# Sixteen-strand reading of a bacterial surface: an antibody Fv against a YdhG-like domainPlease disregard the title line above, which was a false start; the document begins here.

# Reading an arginine-centered site: an antibody Fv against a YdhG-like domain

One arginine gives this site its character. It sits on a strand of the target, a YdhG-like domain-containing protein from Actinomycetes, and in the starting design both antibody chains reached it: a leucine from the heavy chain, and a phenylalanine and a tyrosine from the light chain. Around it lay a mixed surface, with greasy strand residues on one side and charged loops on the other.

Target sequence: MGTVTDYLAAIDDAGRRAALTRVIDLARQVVPDAEEGMGYGMPALRHRGKPLVAVVWAAKHLSVFPFSSAVVDAVAGDLDGFSLSKGTIRFTEDRPVPDAVVARLVRLRADEIEGRR

Starting Fv, heavy and light variable domains: VH: EVKLEESGGGLVQPGGSMKLSCAASGFPFSSYAMDWVRQSPEKGLEWVAEIKTKSKNYATNYAESVKGRFTISRDDSRSVVYLQMNNLKPEDTGIYYCTGGLSNYWGQGTTLTVSS VL: DIVLTQSPASLAVSLGQRATISCRASESITFQSIIDFNWFQQKAGQPPKFLIYAASILLSGVPARFSGSGSGTDFSLIIHPVEEDDTAVYFCQQESEKSSTFGGGTKLEIK

Predicted structure:
Amino acid sequence: MGTVTDYLAAIDDAGRRAALTRVIDLARQVVPDAEEGMGYGMPALRHRGKPLVAVVWAAKHLSVFPFSSAVVDAVAGDLDGFSLSKGTIRFTEDRPVPDAVVARLVRLRADEIEGRR
Amino acid sequence: EVKLEESGGGLVQPGGSMKLSCAASGFPFSSYAMDWVRQSPEKGLEWVAEIKTKSKNYATNYAESVKGRFTISRDDSRSVVYLQMNNLKPEDTGIYYCTGGLSNYWGQGTTLTVSS
Amino acid sequence: DIVLTQSPASLAVSLGQRATISCRASESITFQSIIDFNWFQQKAGQPPKFLIYAASILLSGVPARFSGSGSGTDFSLIIHPVEEDDTAVYFCQQESEKSSTFGGGTKLEIK
């Protein structure tokens, strides 16, 4: 069992679990050889030995962490009305990050890791 | 542009009732939980109530100090959140803000004064 | 409910120096994988503005001179270097599934 798989399985709320699982599934479609591991103390998908993406839940929101403020900045124009931070995007079950934006942020982060910029 | 605008504040005697409204625009109101937060010189900021979305069956939570006296509600078709306040006490005096968008959006507040 | 105690109640700091604001929780703030602990700034005549969530994560548009840290019961907001625009009251907040509480506030003045 992987770090991310175990984290998602431990989420009791089905809606939270489904919302975070959707992000991870999209990330695996973009980077099929991503491996489960850790990034900055949280379960994360990794690519070529670097953190690719993580998801977490909190009392009032969900977050996706692409581990890059530049990646968040690059997709910010498609995320009107979302709560953005340096290196993170907060969302909810009722306002998910759009699938196309998830795919794009994962692709952009993978490009950074690969040195493509 | 996101806009939250509270209204309905004013002067009321102890034991009285008041209903506040907060009109929202510029963000997907029906997709976010909404909250009331009040502020007074004595207590600073105090969370009052939360109402969740339709997908969470509009579930509500209240601060212990207002439970049983205050009722939060929302009308998603009009993008308005309400606070019905009954059996008002002097300690309920303050500026009442509505907030949403995971606390990124706040109104300017409406003032409630509970005094003889 | 968790009680948040801020200290000091007020402080005056010279331009360019460090301001440190403390917030102590009456019980440990723990959650699955992220700390539900936030900081807000309120300038005179304005509503609060969200600065930091998860104890240390800056919201977009918040200057890098703001930082937050802490876990368990002890949390800090640090402003370094302090600028004129930082004159405000600062509030800590914790959130749980069913409730939220704020600290009493700390007034920062530039001397």
């Amino acid at each position: 069992m992987g770090t991310v798989t175990d984290y998602l399985a431990a989420i009791d709320d089905a809606g939270r679990r489904a919302a975070l699982t959707r992000v991870i599934d999209l990330a695996r479609q973009v980077v099929p050889d991503a491996e489960e591991g850790m990034g900055y103390g949280m379960p994360a998908l990794r690519h070529r030995g670097k953190p690719l993406v993580a998801v977490v839940w909190a009392a009032k929101h969900l977050s996706v962490f692409p581990f890059s403020s530049a990646v968040v900045d690059a997709v910010a124009g498609d995320l009107d009305g979302f709560s953005l931070s340096k290196g993170t995007i907060r969302f909810t079950e009722d306002r998910p990050v759009p699938d196309a934006v998830v795919a794009r942020l994962v692709r952009l982060r993978a490009d950074e890791i690969e040195g493509r910029r | 542009e996101v806009k939250l605008e509270e209204s309905g504040g004013g002067l009321v005697q102890p034991g009285g009732s008041m209903k506040l409204s907060c009109a929202a625009s510029g963000f997907p109101f029906s997709s976010y939980a909404m909250d009331w937060v009040r502020q007074s010189p004595e207590k600073g900021l105090e969370w009052v109530a939360e109402i969740k979305t339709k997908s969470k069956n509009y579930a509500t939570n209240y601060a212990e100090s207002v439970k049983g006296r205050f009722t939060i509600s929302r009308d998603d078709s009009r993008s308005v959140v309400y606070l019905q306040m009954n059996n008002l006490k002097p300690e309920d005096t303050g500026i009442y803000y509505c907030t949403g968008g995971l606390s990124n959006y706040w109104g300017q507040g409406t003032t409630l004064t509970v005094s003889s | 409910d968790i009680v948040l105690t801020q200290s000091p109640a007020s402080l005056a700091v010279s331009l360019g120096q460090r301001a440190t604001i403390s917030c102590r929780a009456s019980e440990s703030i723990t959650f699955q994988s992220i700390i539900d602990f936030n900081w807000f700034q309120q300038k005179a005549g304005q509503p609060p503005k969200f600065l930091i969530y998860a104890a240390s994560i800056l919201l977009s548009g918040v200057p890098a001179r703001f930082s937050g840290s802490g876990s368990g019961t002890d949390f800090s907001l640090i402003i370094h270097p302090v600028e004129e625009d930082d004159t405000a009251v600062y509030f800590c907040q914790q959130e749980s599934e069913k409730s939220s509480t704020f600290g009493g506030g700390t007034k920062l003045e530039i001397k």

That arginine is R90. Binder residues carry the prefix H: or L: for their chain, and residues without a prefix belong to the target. Numbering runs sequentially along each chain, so it will not match standard antibody schemes. The structures are models, the effects on binding are estimates drawn from them, and none of it has been tested by experiment.

At the start, H:Y32, H:T53 and H:K56 faced the charged loops, H:L102 and H:N104 sat near R90 and S83, and the light chain covered the strand around W57 and the loop at A59 and K60. Each mutant below was compared with the incumbent, the best design so far.

1. The first mutation was L:E95L, in CDR-L3. Computed binding stayed about level, and the starting design remained the incumbent. L:E95 had packed against K60, while the new leucine made only slight contact with A59 and K60. Elsewhere, L:Q32 gained a hydrogen bond to the backbone of W57 and L:Y53 lost one to T88. Leucine gives up the negative charge that could suit a lysine, but the glutamate had formed no salt bridge there, which may be why little changed.

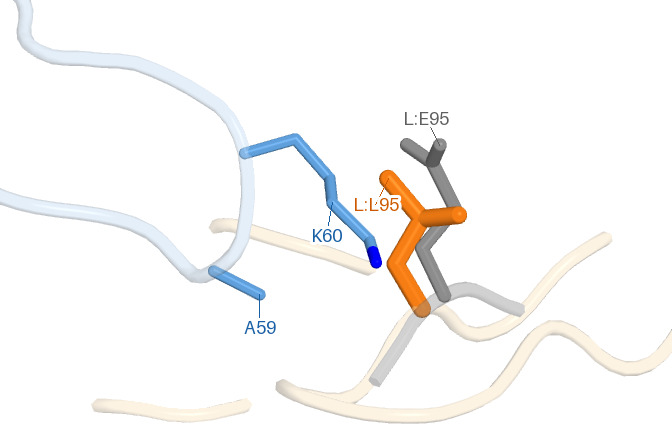
Close-up of L:E95L, with the old side chain in gray, the new one in orange and target residues A59 and K60 in blue. In every panel, a dashed line is a polar contact in that particular model; only those that persist from model to model count as bonds in the text.

2. H:L102T changed the middle of CDR-H3. This mutant underperformed the incumbent in silico, so the incumbent stayed. H:L102 had packed on H61, R90 and T92, and its backbone had hydrogen-bonded to R90. Threonine kept that backbone bond and added a side-chain hydrogen bond to R90, but packed only on H61. The likely reason is size: threonine is smaller than leucine and offers less hydrophobic surface.

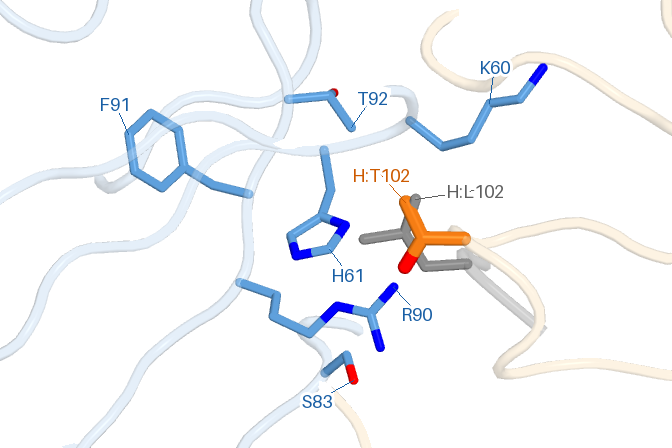
Close-up of H:L102T with target residues K60, H61, S83, R90, F91 and T92.

3. L:F31S replaced an aromatic residue in CDR-L1. The mutant was expected to be a stronger binder, and it became the incumbent. L:F31 had packed on A59, and the serine made no lasting contact with the target. Nearby, though, L:S33 gained packing on W57 and a hydrogen bond to its backbone, and L:E97 now packed on A59. Perhaps a bulky phenylalanine earned little from a partner as small as alanine.

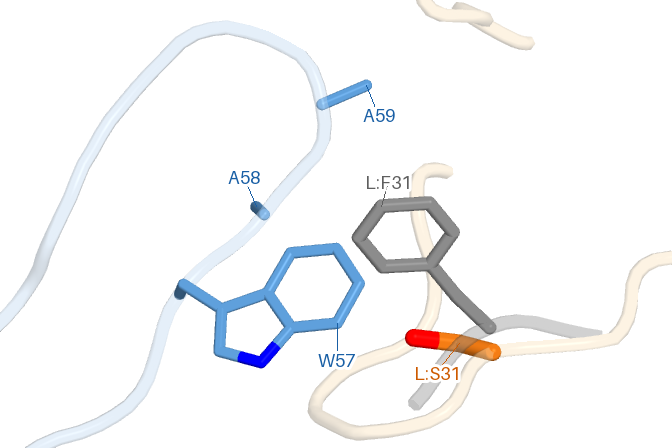
Close-up of L:F31S with target residues W57, A58 and A59.

4. L:L58R put a positive charge into CDR-L2. Predicted binding was about the same, and the incumbent was kept. L:L58 had met K86 through a backbone-to-backbone hydrogen bond. In the mutant, the backbone of L:R58 bonded to S85 instead, and the long new side chain made no listed contact of its own. H:K56 gained a salt bridge with D13, while L:Y53 lost its hydrogen bond to T88. This position seems to work mainly through its backbone, which would make the side chain less important.

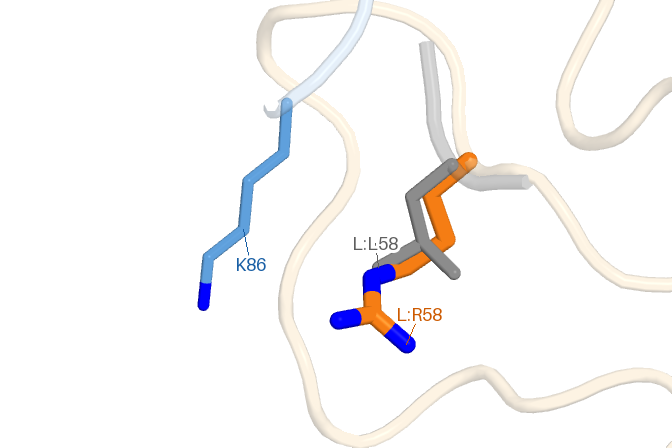
Close-up of L:L58R with target residue K86.

5. H:Y32K changed a tyrosine in CDR-H1. Computed binding fell sharply, and the incumbent stayed. H:Y32 had packed on R95 and used its side chain to hydrogen-bond to the backbone of G81. With lysine in its place, the model could not settle on a reliable arrangement at the interface, so no replacement contacts can be described. Lysine lacks the aromatic ring and hydroxyl group of tyrosine, and that loss is a plausible cause.

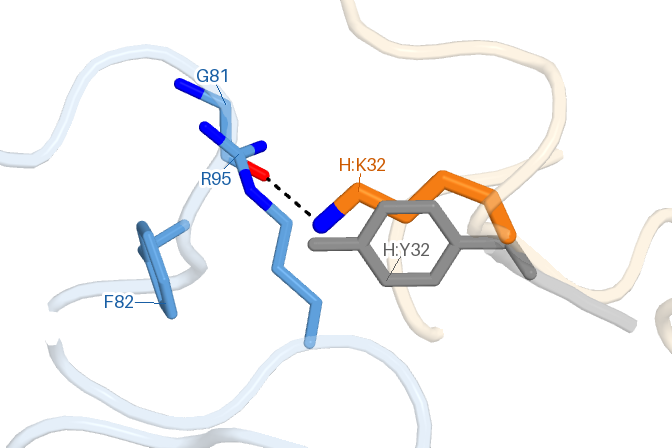
Close-up of H:Y32K with target residues G81, F82 and R95.

6. H:Y32V tried a small hydrophobic residue at the same position. The mutant was expected to be a much weaker binder, and the incumbent was retained. Valine grazed R95 and could not make the bond to G81. H:Y105 took over a hydrogen bond to the G81 backbone, yet this did not rescue the design. H:N104 also lost its hydrogen bond to S83, and L:S33 lost its contacts with W57. Like lysine, valine has neither ring nor hydroxyl, which fits the shared outcome.

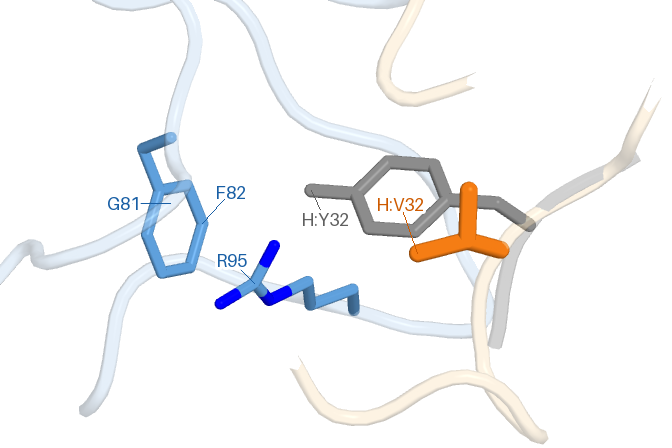
Close-up of H:Y32V with target residues G81, F82 and R95.

7. H:N104D swapped an amide for an acid in CDR-H3. It outperformed the incumbent in silico and took its place. H:N104 had hydrogen-bonded to S83. Aspartate kept that bond, packed on S83 as well, and formed a salt bridge with R90. The only listed loss was the packing of L:E97 on A59. The natural inference is charge: a negative side chain suits a neighboring arginine better than a neutral one does.

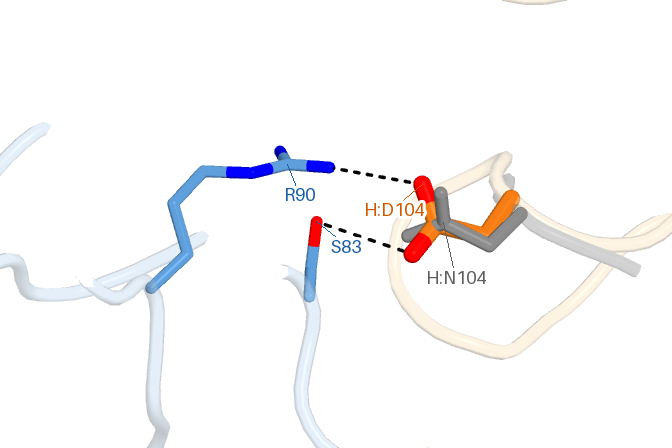
Close-up of H:N104D with target residues S83 and R90.

8. L:I57N introduced a polar residue into CDR-L2. Predicted binding went down, and the incumbent held its place. L:I57 had packed on F65 and T88, whereas asparagine made only faint contact with F65 and S85. No other contact changes were listed. Isoleucine is hydrophobic and asparagine is polar, so the new side chain was probably a poorer partner for the phenylalanine.

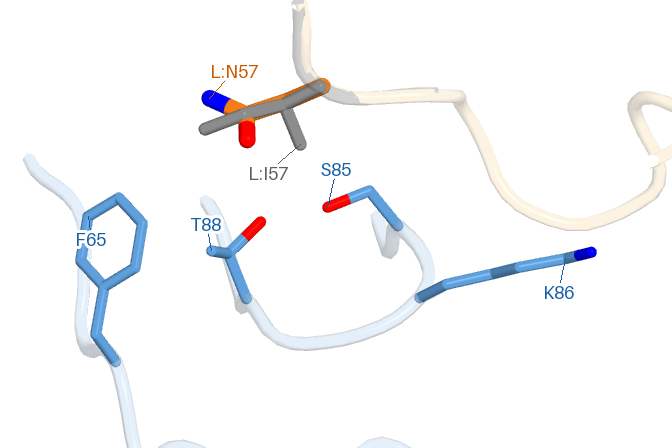
Close-up of L:I57N with target residues F65, S85, K86 and T88.

9. L:D36F exchanged an acid for an aromatic ring in CDR-L1. The mutant did far worse in silico, leaving the incumbent in place. L:D36 had packed on A59 and hydrogen-bonded to its backbone through the side chain. Phenylalanine packed on A58 and H61 instead. L:E95 and L:S96 both lost contacts with K60, and L:Y53 lost its bond to T88. The phenylalanine side chain cannot form the hydrogen bond that aspartate made, which may be the heart of the problem.

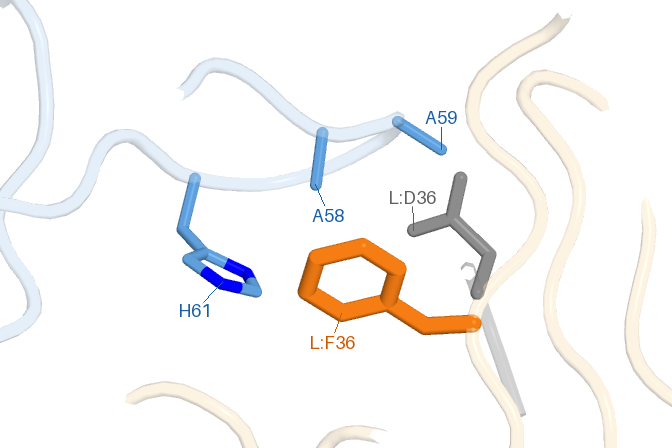
Close-up of L:D36F with target residues A58, A59 and H61.

10. L:I34L was a conservative swap in CDR-L1. Computed binding barely moved, so the incumbent did not change. L:I34 had packed on V56 and A58, and leucine did the same, adding a backbone-to-backbone hydrogen bond with W57. L:I57 lost its packing on T88. Leucine and isoleucine are equally greasy and similar in size, so a near-neutral result is unsurprising.

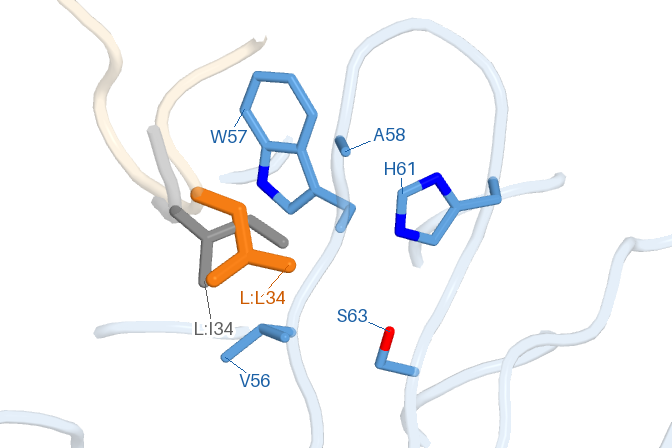
Close-up of L:I34L with target residues V56, W57, A58, H61 and S63.

11. L:I34T made the same position smaller and more polar. This mutant, too, was predicted to bind about as well as the incumbent, which stayed. Threonine kept the packing on A58 but lost V56. L:Y53 gained a hydrogen bond to S85, while L:L58 lost its backbone bond with K86. Together with the leucine mutant, this suggests that the exact side chain here matters little.

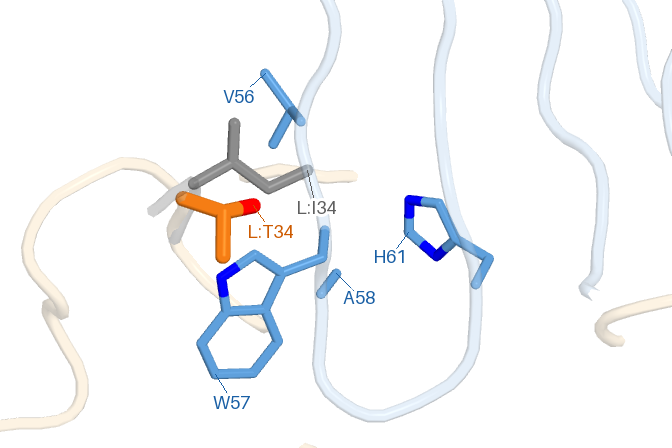
Close-up of L:I34T with target residues V56, W57, A58 and H61.

12. L:Y53F removed a single hydroxyl group from a light-chain framework residue. Predicted binding was essentially unchanged, and the incumbent remained. L:Y53 had packed on H61 and R90 and hydrogen-bonded to T88. Phenylalanine lost that bond but packed on S85, T88 and R90. The retained aromatic ring may account for most of what this residue contributes.

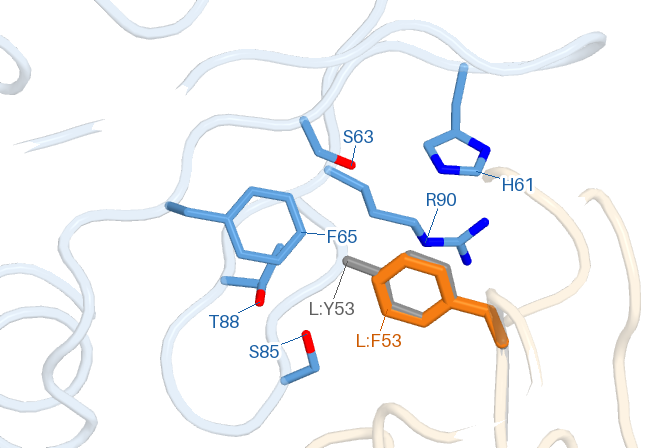
Close-up of L:Y53F with target residues H61, S63, F65, S85, T88 and R90.

13. L:I35F enlarged a hydrophobic residue in CDR-L1. Computed binding went up, and the mutant became the incumbent. L:I35 had made no lasting contact with the target, whereas phenylalanine packed on M42, V56 and F65. L:Q32 gained hydrogen bonds to W57, and H:E50 now packed on K60. In exchange, L:I34 lost its packing on V56 and A58, and L:Y53 lost its bond to T88. The larger aromatic side chain probably paid off by reaching a hydrophobic patch.

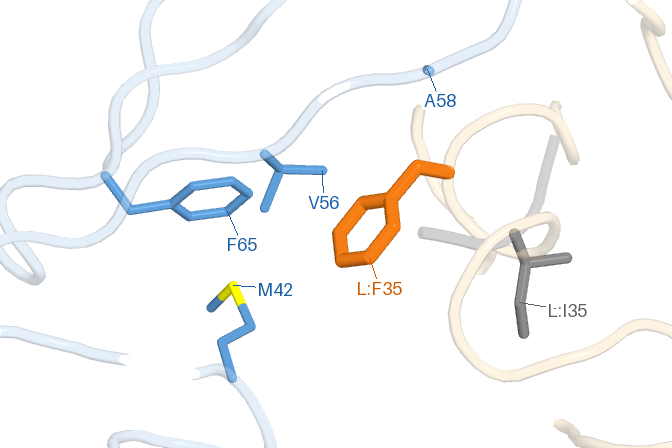
Close-up of L:I35F with target residues M42, V56, A58 and F65.

14. H:L102Y returned to the middle of CDR-H3 with a larger residue. The mutant was expected to be a far weaker binder, and the incumbent stayed. Tyrosine still packed on H61, R90 and T92, but the backbone hydrogen bond to R90 was gone. H:Y32 lost its packing on R95, and H:D104 lost its packing on S83. A new salt bridge between L:E95 and K60 did not make up for this. Threonine was smaller than leucine and tyrosine is bulkier, so leucine's size may simply suit the spot.

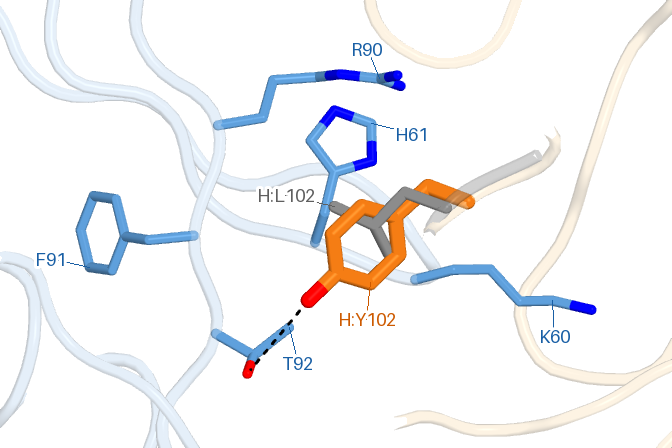
Close-up of H:L102Y with target residues K60, H61, R90, F91 and T92.

15. L:D36F was tried again, now with L:F35 beside it. Once more the mutant fell far behind the incumbent in silico, and the incumbent was kept. L:D36 had packed on A58 and A59 and hydrogen-bonded to the backbone of A59. Phenylalanine packed on W57, A58 and A59, so contact was not lacking, but the hydrogen bond was lost. As before, that missing polar interaction is the likeliest explanation.

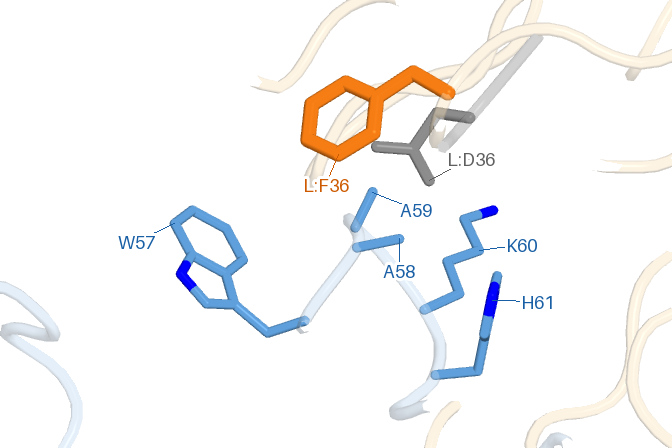
Close-up of L:D36F with target residues W57, A58, A59, K60 and H61.

16. H:T53K placed a positive charge in CDR-H2. It underperformed the incumbent in silico and was not adopted. H:T53 had packed on D94 and hydrogen-bonded to it. Lysine kept the packing and formed salt bridges with E93 and D94, and H:K56 gained one with D13. H:Y32, however, lost its packing on R95. On paper the new charge pairs look favorable, so the contacts do not clearly explain the decline.

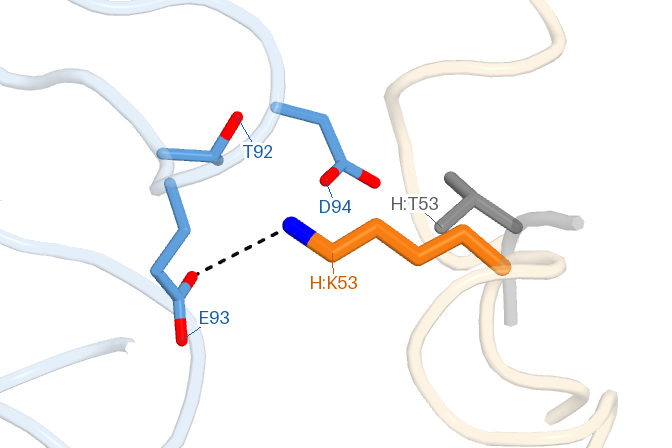
Close-up of H:T53K with target residues T92, E93 and D94.

The best design overall was therefore the mutant from paragraph 13, which combines L:F31S, H:N104D and L:I35F. It is predicted to bind far better than the starting design.

Final Fv, heavy and light variable domains: VH: EVKLEESGGGLVQPGGSMKLSCAASGFPFSSYAMDWVRQSPEKGLEWVAEIKTKSKNYATNYAESVKGRFTISRDDSRSVVYLQMNNLKPEDTGIYYCTGGLSDYWGQGTTLTVSS VL: DIVLTQSPASLAVSLGQRATISCRASESITSQSIFDFNWFQQKAGQPPKFLIYAASILLSGVPARFSGSGSGTDFSLIIHPVEEDDTAVYFCQQESEKSSTFGGGTKLEIK

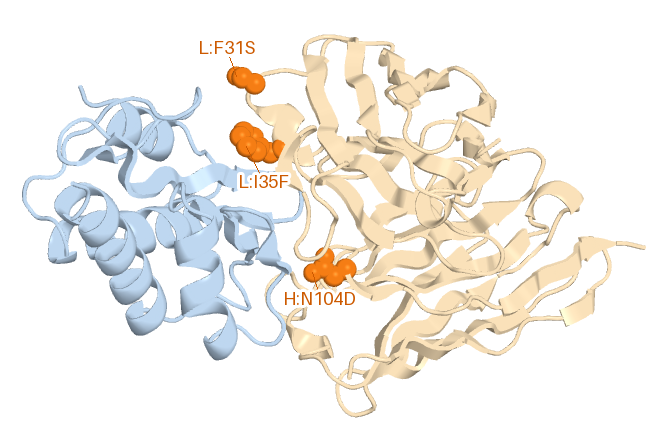
The whole final complex, with the target in pale blue, the binder in pale orange and the side chains that differ from the start as orange spheres.

What does this target want from a binder? Around R90, the predictions favor an acid at H:104, which can pair with the arginine while holding S83, and leucine at H:102, where both a smaller and a larger residue did worse. An aromatic ring at L:53 also seems useful, while its hydroxyl looks optional.

At the loops, tyrosine at H:32 appears hard to replace: neither lysine nor valine preserved its link to G81 and its packing on R95. Threonine at H:53 is favored beside D94. Adding positive charge there did not help, even though the neighbors are acidic, and the reason remains open.

On the light chain, the predictions favor aspartate at L:36 for its hydrogen bond to the backbone of A59, and phenylalanine there should be avoided. Hydrophobic side chains suit L:35 and L:57, close to F65, with a large aromatic one working well at L:35 and a polar one working poorly at L:57. At L:31, small serine was preferred to phenylalanine. Positions L:34, L:58 and L:95 tolerated the few changes tried, which makes them reasonable places to explore, though each was tested in only one version of the design.